# A nanobody against a streptococcal family 8 glycosyl transferase

The starting design was a nanobody of 126 residues, set against a largely looped patch of a family 8 glycosyl transferase from Streptococcus. The target sequence may represent just one domain of the enzyme.

Target: MEHLEFLIKALPDVHFHILAHTTFASQVVDLQRYLNVTIYPGFNRYNFENVLSKVDFYLDINHFNEIMNITQEIHNLGKPIFAFDNTSKDPTGGSQIFSSQTPETMVVAIKAYLNSLDK

Starting design: QVQLQESGGGLVAAGGSLRLSCAASGNTDDINVTGWYRQAPGKERELVASITRYDYTFYADSVKGRFTISRDNAKNTVYLAMASLKPEDTAVYYCAAHLIGGGRGEIDDPDAYDYWGQGTQVTVSS

Backbone model:
């Protein structure tokens, strides 16, 4: 997960939903120490659909192949996708792409998006 | 609004066992994390163990291997099974709940928890 802990710390008002699968490292599990994080056990359709109904946006920030066509489902819901240049997997090209060397620029964009929802 | 009620405390000899219960009522579907804290006389309240709504657990180093936290969702109850108890485990034990969207911080920051029980005394005699 590219810069995930940085994003969690920089966005305390955002609740992060992480679907764990067998390839997640122990350092991802350690993120449960942050109260704005929920780690879902096992990857399955019920957990996936439950999370999709709750989220305002998707972070395309892991280096693994996309699971369950998530980018298309997020686009179908009209929600934005934020990705790093070295993690983006969205075949539509509709994701907002950020340099992995300056992750704070993604934080700024996420905050701007969330502020637009409050208005 | 969530209410938390601890039970199961008492006096036990060193090497003994106790099981604490934290029963939650009210809007319990919003609970993100339930933590057990303890406070010994003259000390600050410290995290002992925590459990998420999906059964991910954390333990303080001082209790690893001796204490087990678990959850029964049907009863809205979180348990702390304490084994191999030592006199230094003597404290008031508190249950705390963090709600989704609630206080900010990490699981070991007592100020981040939204609701607290009244506490239950555990006394371990030598």
């Amino acid at each position: 997960m590219e810069h995930l802990e940085f994003l969690i710390k920089a966005l305390p008002d955002v609740h992060f939903h992480i679907l764990a699968h067998t390839t997640f490292a122990s350092q991802v599990v350690d993120l449960q120490r942050y109260l704005n994080v929920t780690i879902y056990p096992g990857f399955n359709r019920y957990n996936f659909e439950n999370v999709l109904s709750k989220v305002d946006f998707y972070l395309d920030i892991n280096h693994f192949n996309e699971i369950m066509n998530i980018t298309q489902e997020i686009h179908n819901l009209g929600k934005p996708i934020f990705a790093f240049d070295n993690t983006s997997k969205d075949p539509t090209g509709g994701s907002q792409i950020f340099s992995s060397q300056t992750p704070e620029t993604m934080v700024v964009a996420i905050k701007a998006y969330l502020n637009s929802l409050d208005k | 609004q969530v209410q938390l009620q601890e039970s199961g405390g008492g006096l036990v000899a060193a090497g003994g066992s106790l099981r604490l219960s934290c029963a939650a009522s009210g809007n319990t579907d919003d609970i993100n994390v339930t933590g057990w804290y303890r406070q010994a006389p003259g000390k600050e309240r410290e995290l002992v163990a925590s459990i998420t709504r999906y059964d991910y657990t954390f333990y303080a180093d001082s209790v690893k291997g001796r204490f087990t936290i678990s959850r029964d969702n049907a009863k809205n109850t979180v348990y702390l099974a304490m084994a191999s108890l030592k006199p230094e485990d003597t404290a008031v034990y508190y249950c705390a709940a963090h709600l989704i969207g609630g206080g900010r911080g990490e699981i070991d920051d007592p100020d981040a928890y939204d609701y607290w029980g009244q506490g239950t005394q555990v006394t371990v005699s030598s």

Residues are numbered sequentially along each chain, without an antibody numbering scheme. All structures and outcomes here came from computational prediction, and none was measured in a laboratory.

The nanobody gathered around the target's loop residue L35. Binder V33 and H98 packed against it, while binder N32 hydrogen-bonded to its backbone and to target T38. In CDR3, G105 and I107 paired backbone to backbone with target L35 and R33, and R104 and E106 formed salt bridges with target D13 and R33. In CDR2, Y54 lay against target T38, Y40 and P41, and Y56 against V29, Q32, I39 and P41.

Each trial mutated the parent, meaning the best design up to that point.

## Trial 1: A112G

Carrying A112G, the nanobody was probably a stronger binder than the starting design. This CDR3 position only grazed target L35, both before and after losing its methyl group. Elsewhere, binder R53 and F58 gained packing on target T38 and Q32, while binder I107 left L35. The small size or backbone freedom of glycine may have let the loops settle differently. The mutation was carried forward.

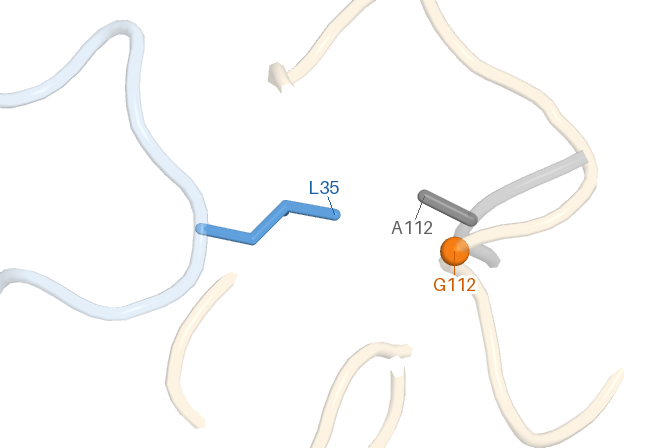
A112G beside target L35, with the old side chain in gray, the new one in orange and target residues in blue. Only one of the repeated predictions is pictured each time, with dashes for its possible hydrogen bonds; some don't hold up in repeat predictions, and the text doesn't count them.

## Trial 2: G105A

With G105A applied, predicted binding went down. Alanine preserved this CDR3 position's backbone hydrogen bond to target L35 but added no packing of its own. Binder H98 and I107 gained contacts with L35, whereas binder R104 lost its salt bridge to target D13 and binder Y56 left target I39. The methyl group may have constrained the loop without offering anything in return. The parent was retained.

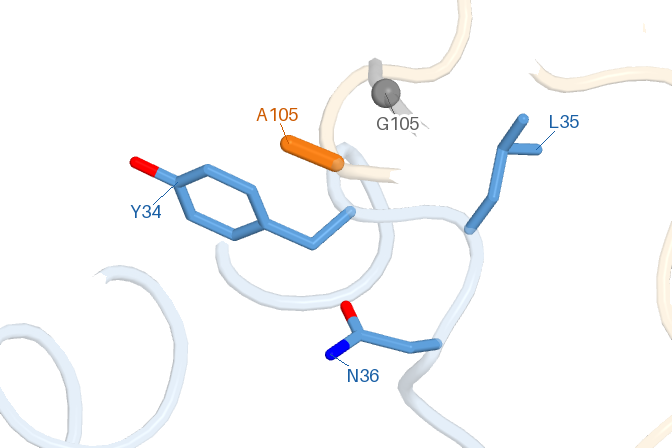
G105A with target Y34, L35 and N36.

## Trial 3: F58G

F58G likely made the nanobody a looser binder than the parent. The CDR2 phenylalanine had rested against target Q32, on a helix, and glycine made no lasting contact. New packing by binder E106 on target R33 and binder I107 on target L35 apparently did not compensate for removing the ring. F58 stayed.

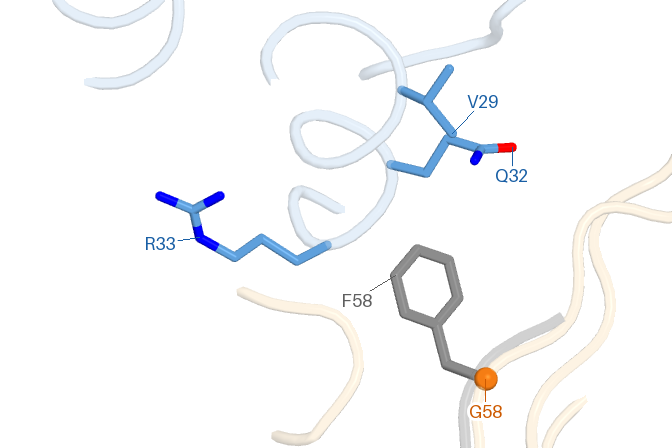
F58G with target V29, Q32 and R33.

## Trial 4: F58H

Carrying F58H, the design was predicted to bind about as well as the parent. Histidine also failed to hold target Q32, and binder R53 lost its packing on target T38. The Q32 contact alone therefore could not explain the cost of glycine. A ring at position 58 may instead have helped support CDR2. The parent was unchanged.

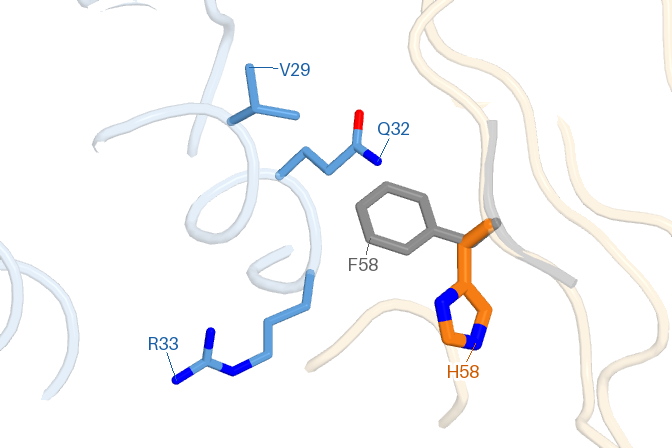
F58H with target V29, Q32 and R33.

## Trial 5: G112S

When G112S was applied, computed binding fell sharply. Serine, like glycine, merely brushed target L35, but binder R53 came away from target T38 and binder I100 from target H15. Since the losses lay elsewhere, even this small side chain seemed to disturb the arrangement of the loops. Glycine was kept.

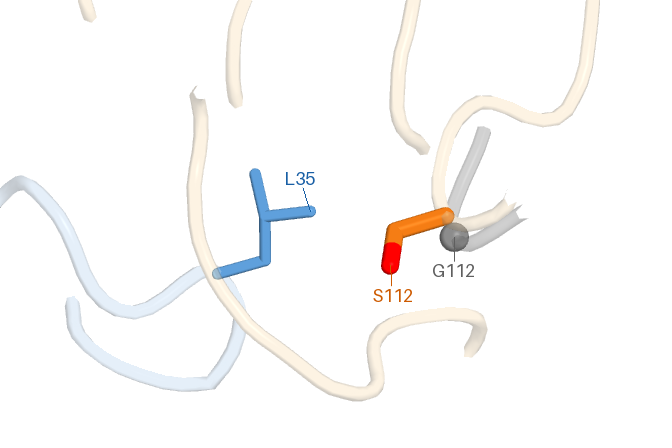
G112S beside target L35.

## Trial 6: N32R

N32R was expected to loosen binding relative to the parent. The CDR1 asparagine had hydrogen-bonded to target T38 and the backbone of L35. Arginine packed on target H15 and L35 and bonded to the backbone of Y34, L35 and V37, but gave up the T38 bond. Binder R53 also left T38, while binder H98 gained a bond to the L35 backbone. The compact amide apparently suited this site better than a long, charged group with more partners, and it was retained.

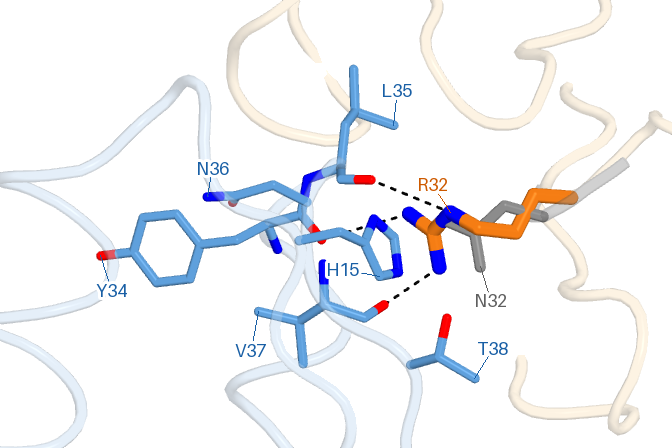
N32R with target H15, Y34, L35, V37 and T38.

## Trial 7: G112M

Carrying G112M, the nanobody was probably a much weaker binder than the parent. Methionine turned a glancing contact with target L35 into real packing, and binder I107 returned to L35 as well. However, the R53 and I100 contacts lost with serine disappeared again, along with binder N32's hydrogen bond to target T38. Local hydrophobic contact seemed to come at the expense of the wider fit. The mutation was discarded.

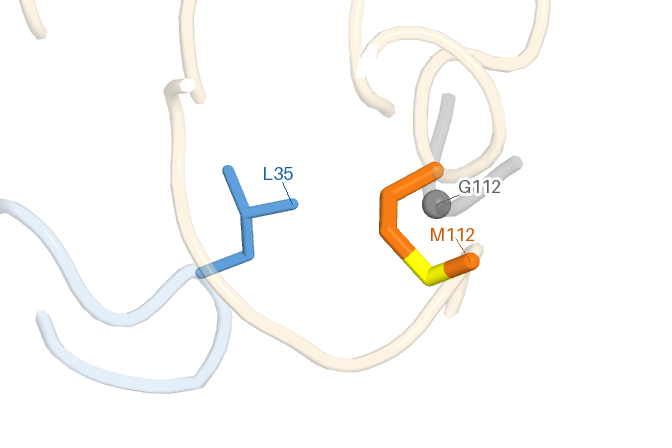
G112M beside target L35.

## Trial 8: G103K

With G103K in place, modelled binding declined. The CDR3 glycine had lightly touched target L35, and lysine found no stable partner. Binder T52 gained packing on target Q32, and binder H98 a bond to the L35 backbone, so the contacts did not explain the decline. The loop may have needed glycine's flexibility here. The parent stood.

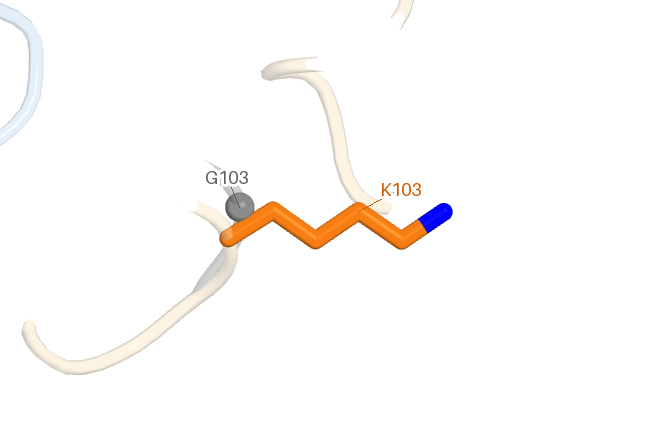
G103K, with no target residue near enough to be drawn.

## Trial 9: H98R

H98R likely made the nanobody a tighter binder than the parent. Both residues packed on target L35 from the base of CDR3, arginine plausibly through its long aliphatic stem. Around it, binder T52 gained packing on target Q32, binder Y56 hydrogen-bonded to target D30, and the backbone of binder G101 bonded to target H15. Y56 left target I39, and binder R104 lost its salt bridge to target D13. The benefit appeared to come from a resettled interface, since arginine itself acquired no new partner. H98R joined A112G in the parent.

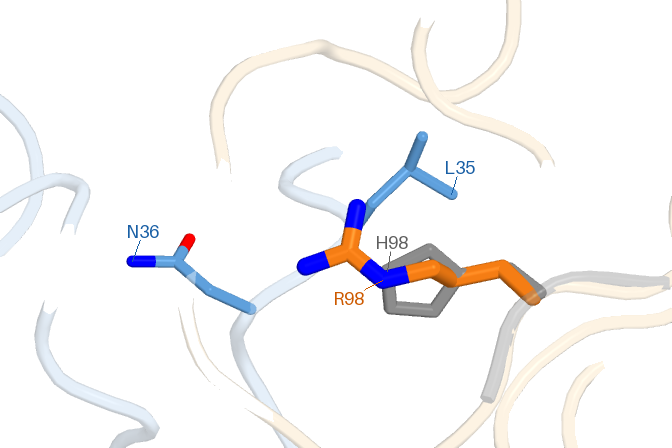
H98R with target L35 and N36.

## Trial 10: G105M

Carrying G105M, the design was predicted to bind far more weakly than the parent. Methionine kept the backbone bond to target L35 but, like alanine, found no packing. Neighboring binder R104 gained contacts with target I8, K9 and P12, while binder G103 lost the backbone bond it had in the parent with P12, and binder Y54 left target T38. This suggested a displaced CDR3. The mutation was dropped.

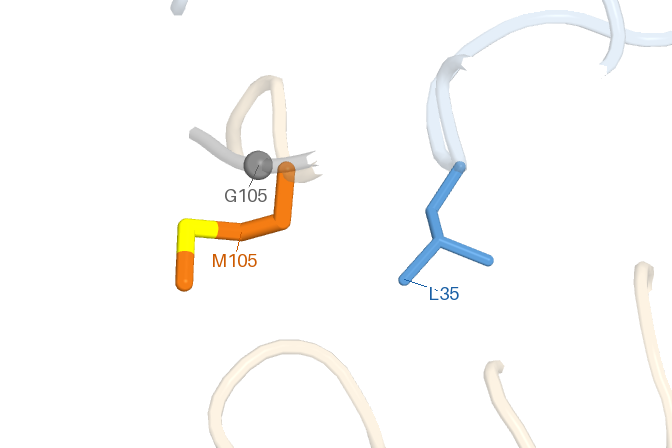
G105M beside target L35.

## Trial 11: N32M

On applying N32M, expected binding dropped steeply. In the current parent, asparagine bonded to target T38 and the backbone of L35 and V37, interactions that methionine's side chain could not reproduce. The mutant yielded no reliable binding arrangement, so its contacts could not be interpreted. Together with the milder cost of arginine, this suggested a need for well-placed hydrogen bonds. N32 remained.

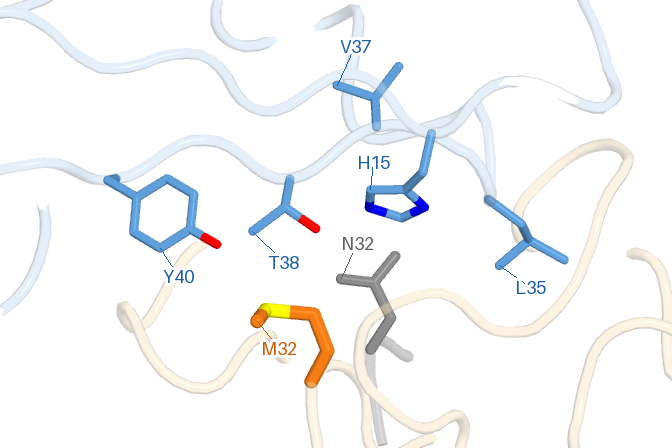
N32M with target H15, L35, V37, T38 and Y40.

## Trial 12: R98L

R98L likely left the nanobody a looser binder than the parent. Leucine still packed on target L35, and binder R104 recovered its salt bridge to target D13. However, binder V33 lost L35, and binder G103 lost its backbone bond to target P12. Hydrophobic contact alone seemed insufficient at position 98, where arginine's reach or polar tip may have helped organize the loops. Arginine was kept.

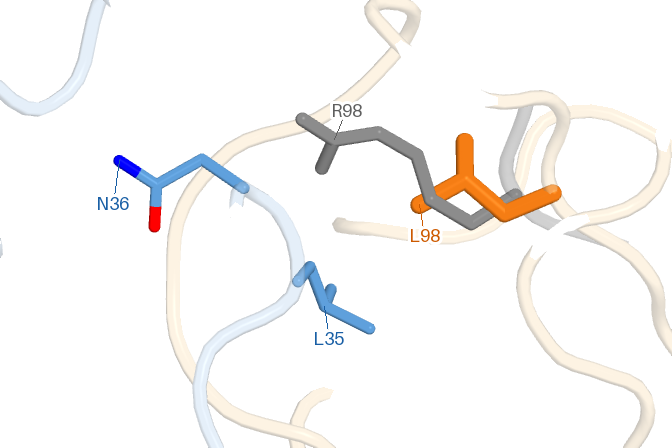
R98L with target L35 and N36.

## Trial 13: G105I

Carrying G105I, the nanobody was probably a stronger binder than the parent. Isoleucine preserved the backbone bond to target L35 and added packing on target K9, P12, Y34 and N36, which neither alanine nor methionine had achieved in earlier parents. Binder T52, R104 and E106 gave up packing on target Q32, P12 and Y34, respectively. The compact, β-branched side chain plausibly fitted the space among these residues while favoring an extended backbone. G105I was carried forward.

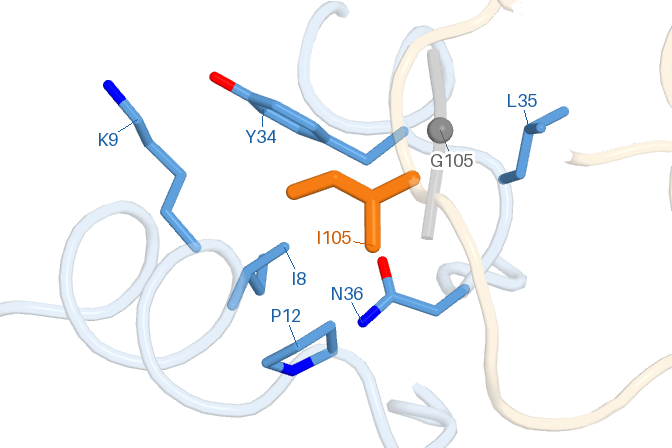
G105I with target K9, P12, Y34, L35 and N36.

## Trial 14: I105W

With I105W applied, predicted binding went down markedly. Tryptophan retained the backbone bond to target L35 and the packing on K9, P12 and Y34, losing only N36. So small a change in contacts hardly accounted for the decline, though the broad, rigid indole may have fitted the site poorly. Isoleucine stayed.

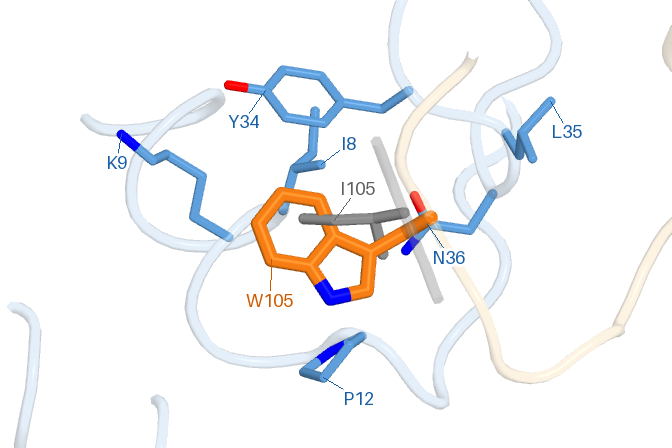
I105W with target K9, P12, Y34, L35 and N36.

## Trial 15: R98F

R98F was predicted to make the nanobody a far looser binder than the parent. Arginine had packed on target L35, but with phenylalanine no dependable placement on the target emerged. As with leucine, a wholly nonpolar side chain seemed unsuitable, and the bulky ring may have added crowding. The parent was retained.

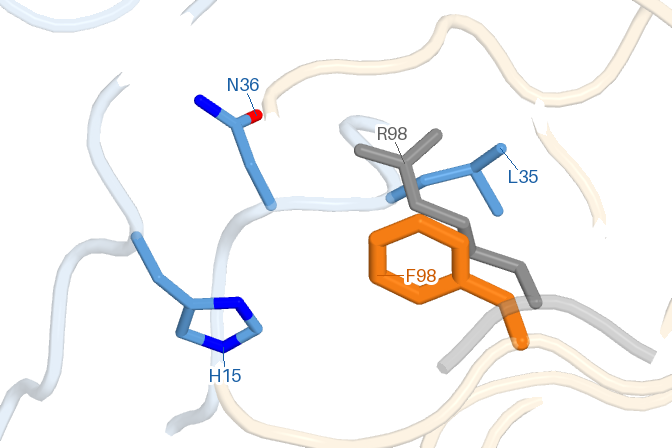
R98F with target H15, L35 and N36.

## The resulting design

The best design combined A112G, H98R and G105I. It was predicted to bind far better than the starting nanobody, although its modelled interface carried only moderate confidence.

Final design: QVQLQESGGGLVAAGGSLRLSCAASGNTDDINVTGWYRQAPGKERELVASITRYDYTFYADSVKGRFTISRDNAKNTVYLAMASLKPEDTAVYYCAARLIGGGRIEIDDPDGYDYWGQGTQVTVSS

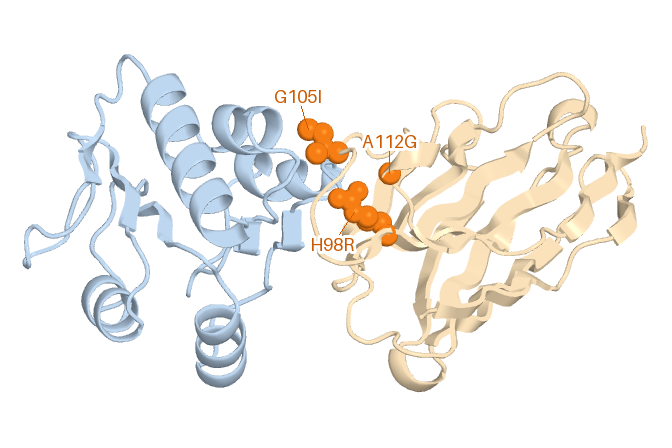
The whole final complex, with the target in pale blue, the binder in pale orange and the side chains that differ from the start as orange spheres.

## What this target wants from a binder

The predictions favored a binder that enclosed target L35, here with V33, R98 and Y113, and hydrogen-bonded to the surrounding backbone. Binder N32 supplied a compact amide for target L35, V37 and T38, while the main chain of binder G103, I105 and I107 paired with target P12, L35 and R33. On the CDR2 side, binder Y54 covered target T38, Y40 and P41, and binder Y56 met target V29, D30 and Q32. A ring was preferred to glycine at binder position 58, with phenylalanine and histidine about equal.

Among the residues tried, the predictions favored isoleucine at binder position 105, against target K9, P12, Y34 and N36, together with arginine at 98 and glycine at 103 and 112. They disfavored alanine, methionine or tryptophan at 105, nonpolar replacements at 98, long side chains at 32, lysine at 103 and every side chain tried at 112. Extra local contacts were no guarantee of better predicted binding, and the salt bridges of the starting design were absent from the final interface.